Student: The target is a MaoC family dehydratase: MELDLRVGLELPSRTRHVSQELMLQYTHTLGASNPIHFDAGYAAQTHFGGPIASGPIALGLLDDAMASAFPREWLTGGRLAVAFVKPVRPGDTITTSVRLRDMARQEGRERLVFEVECLNQHREPVLAGTATVERGRPR

The starting nanobody, numbered sequentially along its chain, is: QVQLQESGGGLVQAGGSLRLSCAASGNVSSILGMGWYRQAPGKEREFVAGINSENTNYADSVKGRFTISRDNAKNTVYLQMNSLKPEDTAVYYCAALVFGEPEVYWGQGTQVTVSS

Co-folded model of the target and the binder:
């Protein structure tokens, strides 16, 4: 995907319906009070506000949005710094909101900081924070 | 993209033991946790046991008889099934939760038959 990088750019959203069956599968495998600091994913860091097995579902959706926009750069140096602000419940529909907040160049690399959220079907944030991507020189 | 391969199923007499294995391949670094489900004829698939980096979890019907474990070097999860009963007869499925992939990955299943 070619991106016209400017502050305020919004990335394409990702949406996921969280069925009761999916939630039960996560809860059974990970436990109802599973910690938010899984050994999943490169460079993922989270600040979890409660013991919710559904956290990885929302976090994974943000990861997918970033990986789709920056396939190589996200894998090699992407970071998420987020907090879980509301629970995700069975039947919720979760949508990502990713907006470029800041751009900086350092030593031939470009650092991009996005404001990121996952919103439920009522437009309430369930997950909020930042995503950071570093790119090589423009050439 | 994770692939799961179960093995270790078979026929065993009641009171016996069996060990199932599930080898994961592909993008294994993104696996959040793995587990076992089972489905008896005419019944819905039910949870048996799960494991992640922090803990294990078991269905009440198998606690004290089944033990889930993993070997990270081999990306393999095991289900040690002791004191088997005819009611444990089912197809056993390995499951994996993968970061970035909200849907569950399933193996093909392995048959366990416990005769009286």
């Amino acid at each position: 995907m070619e991106l016209d990088l400017r502050v305020g750019l919004e990335l394409p959203s990702r949406t996921r319906h969280v069925s009761q069956e999916l939630m039960l599968q996560y809860t059974h495998t990970l436990g109802a009070s599973n910690p938010i600091h899984f050994d999943a994913g490169y460079a993922a860091q989270t600040h979890f506000g409660g013991p919710i097995a559904s956290g990885p579902i929302a976090l994974g959706l943000l990861d997918d949005a970033m990986a789709s926009a920056f396939p190589r750069e996200w894998l090699t140096g992407g970071r998420l710094a987020v907090a879980f602000v509301k629970p995700v419940r069975p039947g919720d529909t979760i949508t990502t909101s990713v907006r470029l907040r800041d751009m900086a160049r350092q030593e031939g690399r470009e650092r991009l900081v996005f404001e990121v959220e996952c919103l439920n079907q009522h437009r309430e944030p369930v997950l909020a924070g930042t995503a950071t991507v570093e790119r090589g020189r423009p050439r | 993209q994770v692939q799961l391969q179960e093995s270790g199923g078979g026929l065993v007499q009641a009171g016996g033991s069996l060990r199932l294995s599930c080898a994961a391949s592909g993008n294994v670094s993104s696996i959040l946790g793995m587990g076992w489900y089972r489905q008896a004829p005419g019944k819905e698939r039910e949870f048996v046991a799960g494991i992640n980096s922090e803990n294990t979890n078991y269905a009440d019907s198998v606690k004290g008889r089944f033990t889930i474990s993993r070997d990270n070097a081999k990306n393999t999860v095991y289900l040690q099934m002791n004191s088997l009963k005819p009611e444990d007869t089912a197809v056993y499925y390995c499951a994996a939760l993968v970061f970035g992939e909200p849907e569950v990955y399933w193996g093909q299943g392995t048959q366990v038959t416990v005769s009286s």

Tutor: Every structure and binding outcome here is predicted, and none is measured.

Student: Is a gain, a loss or no change predicted from p.Phe99Arg?

Tutor: A loss. The binder's Phe99, in CDR3, rests against the target's Leu59, Gly60 and Asp63. With arginine, the binder cannot be placed confidently. Despite the nearby aspartate, this spot probably suits a flat, nonpolar ring better than a flexible, charged chain.

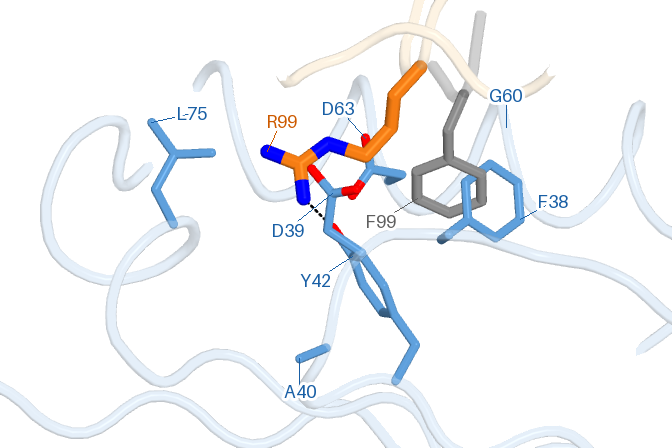
The p.Phe99Arg substitution near target Phe38, Gly60 and Asp63, with the old side chain gray, the new one orange and target residues blue. Each close-up shows one of several predicted models, with close polar atoms joined by dashes; the description keeps to bonds found in a majority of the models.

Student: If I introduce p.Glu101Tyr, does predicted binding go down?

Tutor: No, it holds roughly steady. Glu101 in CDR3 only grazes the target's Tyr26, and tyrosine does the same. Neither seems to contribute much, so the starting design remains the current lead.

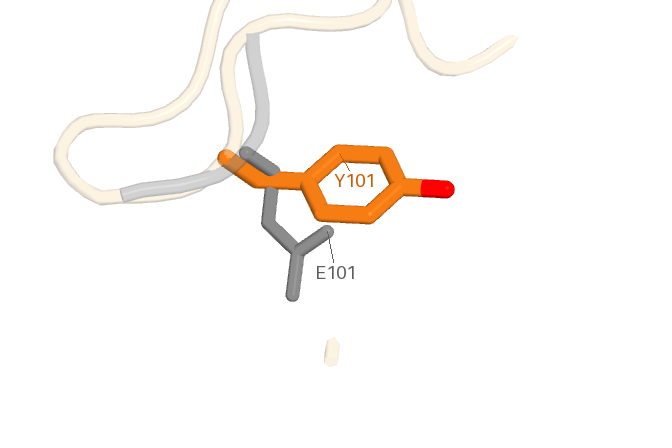
The p.Glu101Tyr substitution, with no target residue close enough to be drawn.

Student: Is p.Asn52Asp expected to bind more tightly or more loosely than the current lead?

Tutor: More loosely. Asn52 in CDR2 hydrogen-bonds to the backbone of target Thr29 and Leu30 and leans on Leu30. The aspartate variant has no reliable pose. Asparagine's amide can donate hydrogen bonds to backbone carbonyls, whereas charged aspartate cannot, which may explain the loss.

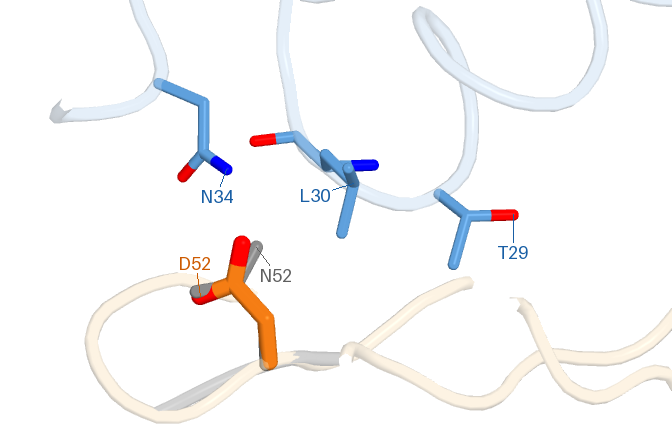
The p.Asn52Asp variant laid onto the earlier design's pose, beside target Thr29, Leu30 and Asn34.

Student: Does p.Glu54Val hold on to the target more tightly?

Tutor: Seemingly not; its predicted grip loosens, and its placement becomes uncertain. Glu54 in CDR2 merely brushes the target's Asn34, so the contacts don't explain this result.

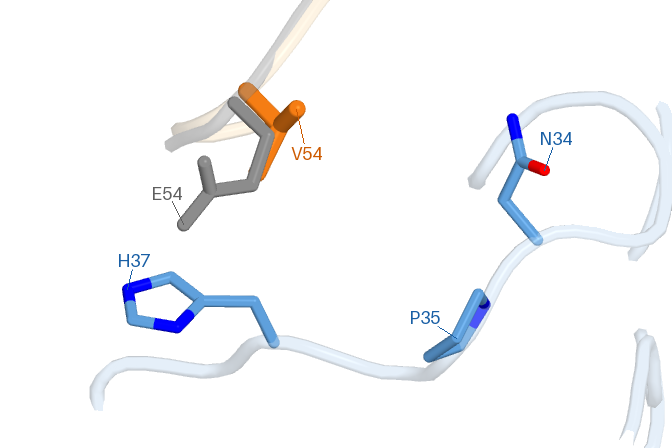
The p.Glu54Val substitution near target Asn34, Pro35 and His37.

Student: Does p.Pro102Thr enhance predicted binding?

Tutor: No, it reduces it. Pro102 in CDR3 lies against the target's Arg16, and its backbone hydrogen-bonds to Tyr26. Threonine leaves no trustworthy pose. Proline's compact ring restricts the backbone, so it may hold the loop in a shape that fits here.

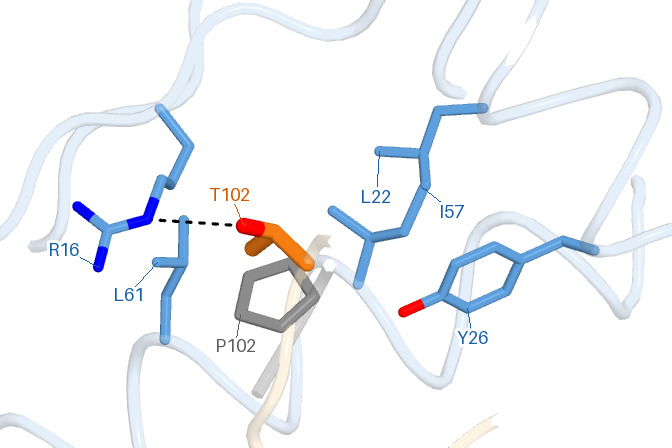
The p.Pro102Thr substitution near target Arg16, Tyr26, Ile57 and Leu61.

Student: What is the prediction for p.Gly100Arg: gain, loss or no change?

Tutor: A gain. Gly100 in CDR3 hardly reaches the target's Gly60 and Asp63. Arginine lies along Asp63, Asp64 and Ala67 and forms a salt bridge with Asp63, so a long, positive side chain appears to suit this acidic stretch of helix.

Other contacts shift too. The binder's Asn57 gains a hydrogen bond to the target's Thr29 backbone, and Phe99 meets target Tyr42. The binder's backbone bond to Tyr26 passes from Pro102 to Val98, while its Leu32 loses its packing against target Pro56. This variant becomes the current lead.

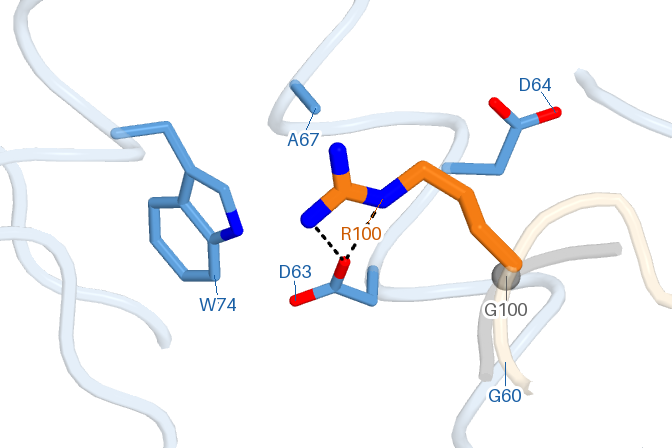
The p.Gly100Arg substitution beside target Asp63, Asp64 and Ala67.

Student: So if I add p.Gly33Ala, does modelled binding drop?

Tutor: No, it goes up. Gly33 in CDR1 skims the target's Thr29, and alanine lightly touches Leu30 as well. More changes in the binder's framework: Tyr37 gains hydrogen bonds to target Thr29 and the Gln25 backbone, and Phe47 settles against Thr29. The binder's Asn52 gives up its bond to the Thr29 backbone. The added methyl may fill a small gap or steady the local backbone. We carry this substitution forward.

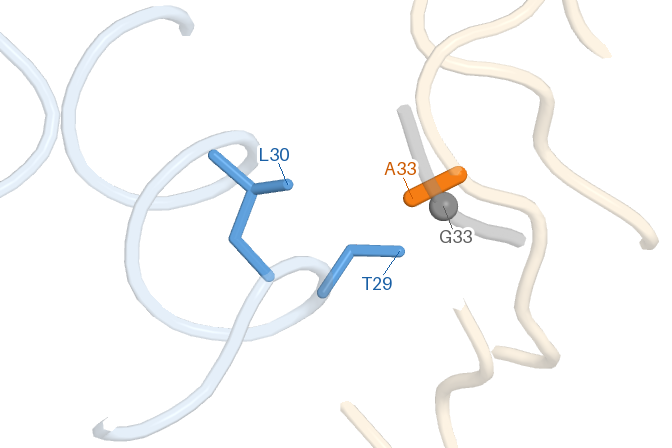
The p.Gly33Ala substitution beside target Thr29 and Leu30.

Student: Should p.Glu103Ile bind more tightly or more loosely than the current lead?

Tutor: Far more loosely, by prediction. Glu103 in CDR3 makes a salt bridge with the target's Arg16, and its backbone hydrogen-bonds to Tyr26. Isoleucine keeps only faint contact with either. The binder's Val104 also comes off Tyr26, and its Glu101 ends up near the like-charged target Asp64. The salt bridge probably anchors this part of the loop, which a hydrocarbon side chain cannot do in the same way.

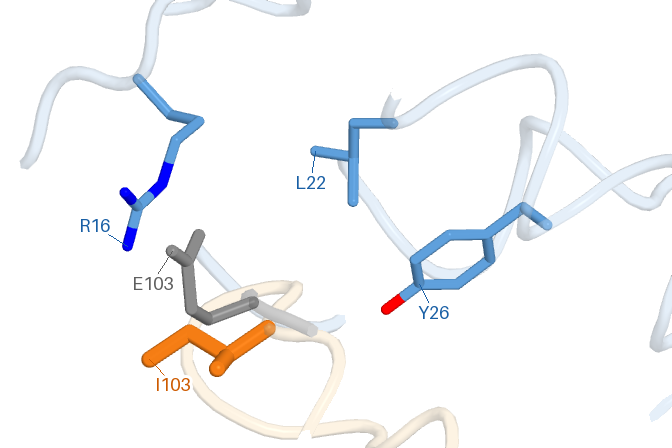
The p.Glu103Ile substitution near target Arg16, Leu22 and Tyr26.

Student: Does p.Glu101Pro grip the target more firmly?

Tutor: Seemingly yes, and the predicted gain is large. In the current lead, Glu101 sits at the fringe of target Gly60, Leu61 and Asp64. Proline packs against Asp64, and the neighbouring Pro102 gains contact with Gly60. Removing a negative charge near Asp64 may help, but tyrosine also removed it, without benefit, in the starting design. That suggests proline's shaping of the loop matters too. This is now the current lead.

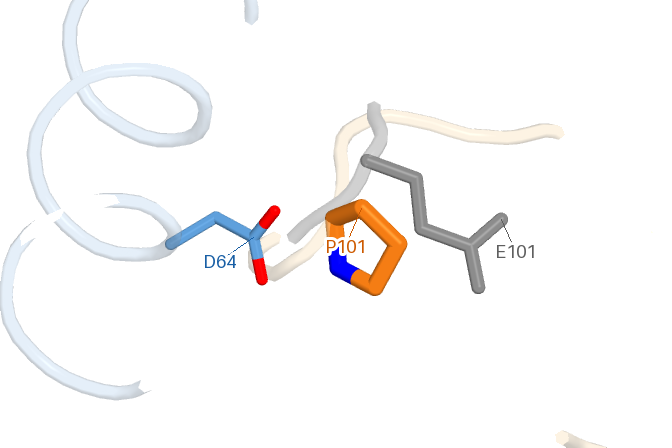
The p.Glu101Pro substitution beside target Asp64.

Student: Is p.Leu32Val expected to enhance binding?

Tutor: No, to reduce it. Leu32 in CDR1 has glancing contacts with the target's Tyr26, Leu30 and Pro56. Valine sits more closely on Leu30, but the binder's Phe99 loses its contact with target Phe38. The shorter, branched side chain may support the neighbouring CDR3 less well.

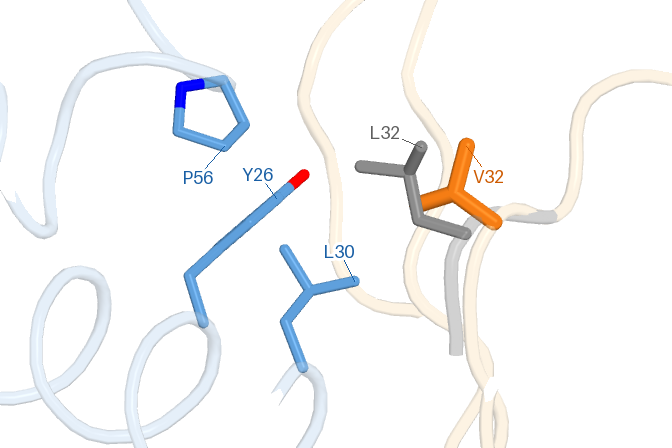
The p.Leu32Val substitution near target Tyr26, Leu30 and Pro56.

Student: Gain, loss or no change from p.Ala33Val?

Tutor: A large predicted loss. By now the binder's Ala33 nestles against target Thr29 and Leu30. Valine touches the same residues, and the binder's Asn57 even picks up target Gly31, so lost contacts don't account for it. My inference is that the space fits a methyl and a branched side chain crowds it.

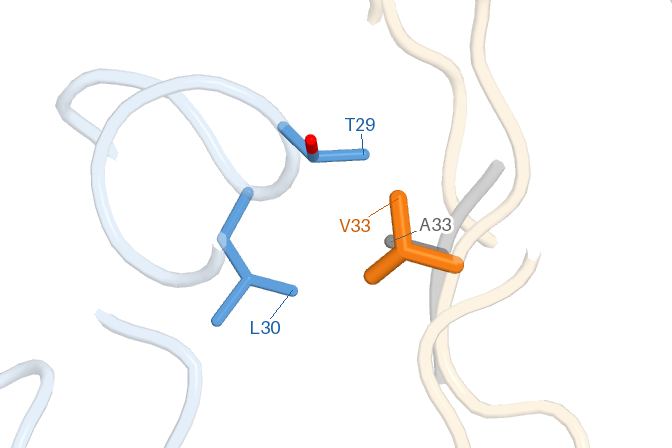
The p.Ala33Val substitution against target Thr29 and Leu30.

Student: If I put in p.Asn55Asp, does computed binding fall?

Tutor: No, it stays about level. Asn55 in CDR2 is just within reach of the target's Ser33, while aspartate presses against that serine and hydrogen-bonds to it. A bond at this loop edge may be worth little more than the bonds to water it replaces. The current lead keeps asparagine.

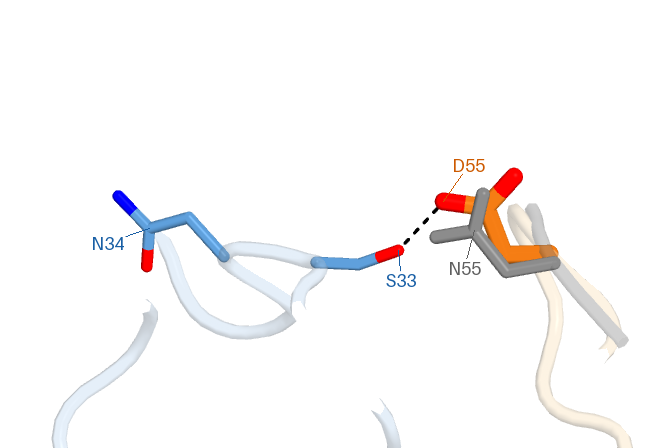
The p.Asn55Asp substitution near target Ser33 and Asn34.

Student: Is the prediction for p.Phe99Ile tighter or looser than for the current lead?

Tutor: Looser. The binder's Phe99 now spans target Phe38, Leu59, Gly60 and Asp63. Isoleucine keeps Phe38 and Gly60 and adds Pro56, but lets go of Leu59 and Asp63. The binder's Leu32 gains contact with target Leu30, which doesn't make up the difference. Being hydrophobic is apparently not enough; the ring's shape and reach seem to count.

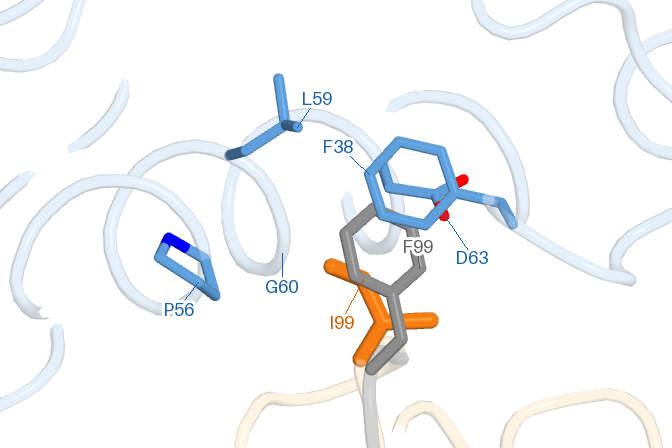
The p.Phe99Ile substitution among target Phe38, Pro56, Leu59, Gly60 and Asp63.

Student: Does p.Ala33Leu hold the target more tightly?

Tutor: Seemingly not; the modelled grip is far weaker. Where the binder's alanine fits against target Thr29 and Leu30, leucine yields no dependable pose. Together with valine, this suggests there is little room beyond a methyl.

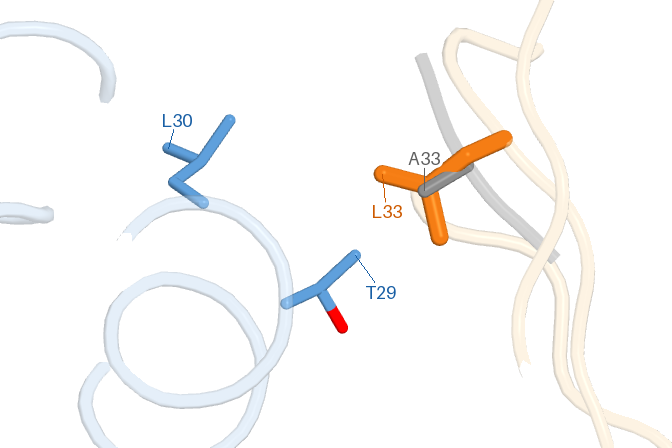
The p.Ala33Leu substitution beside target Thr29 and Leu30.

Student: Does p.Pro102Trp improve binding in the predictions?

Tutor: No, it reduces it sharply. In the current lead, Pro102 tucks against target Ile57, Gly60 and Leu61, and its backbone hydrogen-bonds to Arg16. With tryptophan, the binding position is unresolved. Its bulk is probably hard to accommodate, and like threonine, it gives up proline's restraint on the loop.

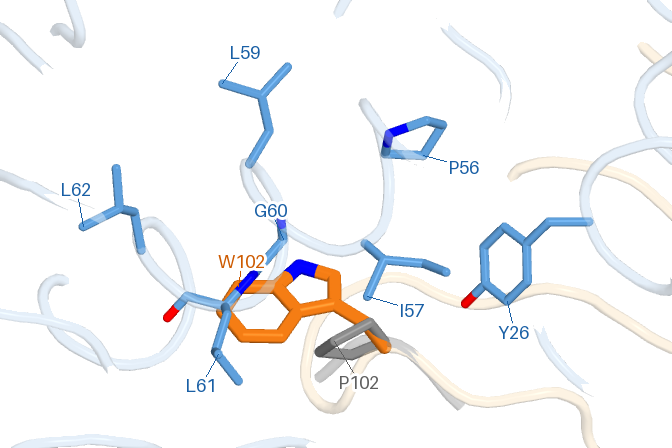
The p.Pro102Trp variant laid onto the earlier design's pose, near target Tyr26, Ile57, Gly60 and Leu61.

Student: And p.Phe99Trp: a predicted gain, loss or no change?

Tutor: A loss. Tryptophan keeps phenylalanine's contacts with target Phe38, Leu59, Gly60 and Asp63 and extends to Tyr42. The binder's Asn57 also gains a hydrogen bond to the target's Thr29 backbone. The contacts don't explain the decline, though the larger ring may fit less comfortably.

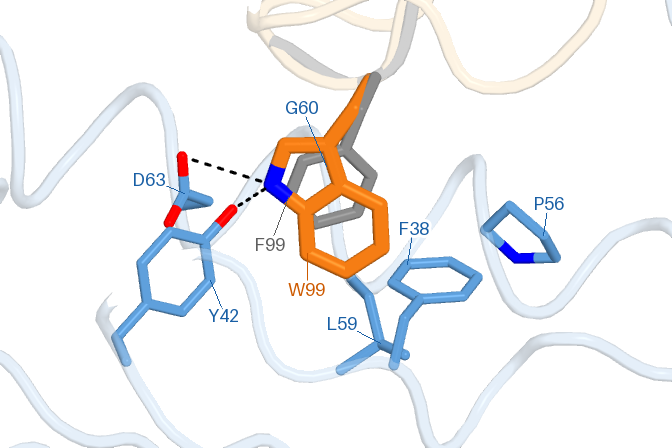
The p.Phe99Trp substitution among target Phe38, Tyr42, Leu59, Gly60 and Asp63.

Student: Which design comes out best overall?

Tutor: The one carrying p.Gly33Ala/p.Gly100Arg/p.Glu101Pro. It is predicted to bind far better than the starting design, although confidence in its interface is only moderate.

Its sequence is: QVQLQESGGGLVQAGGSLRLSCAASGNVSSILAMGWYRQAPGKEREFVAGINSENTNYADSVKGRFTISRDNAKNTVYLQMNSLKPEDTAVYYCAALVFRPPEVYWGQGTQVTVSS

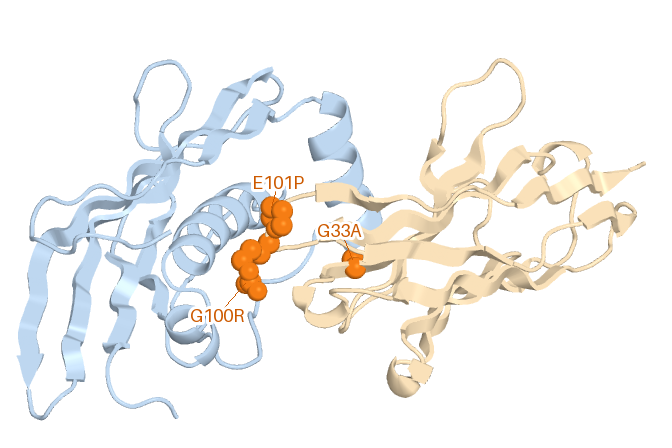
The whole final complex, with the target pale blue, the binder pale orange and the side chains that differ from the start as orange spheres.

Student: What does this target want from a binder?

Tutor: The predictions favor a well-shaped CDR3 with complementary charges: Arg100 facing the target's Asp63 and Asp64, and Glu103 paired with its Arg16. Between them, they favor prolines, with Pro101 on target Asp64 and Pro102 against Ile57, Gly60 and Leu61. At binder position 99, phenylalanine covers target Phe38, Leu59, Gly60 and Asp63, and is preferred over arginine, isoleucine and tryptophan.

Along the target's helix from Gln25 to Leu30, they favor a small alanine at binder position 33 and a neutral amide at 52 to bond with the backbone. The binder's Asn57, Leu97, Val98 and Val104, and framework Tyr37, Phe47 and Trp106, also meet this helix, though no trial substitutes them.

The predictions argue against enlarging Ala33, putting a negative charge at 52, replacing Pro102 or removing the charge at 103. They also disfavor valine at 32 and 54, although the original residues there touch the target only lightly. An added contact is not in itself a predicted gain, as Asp55 and Trp99 show.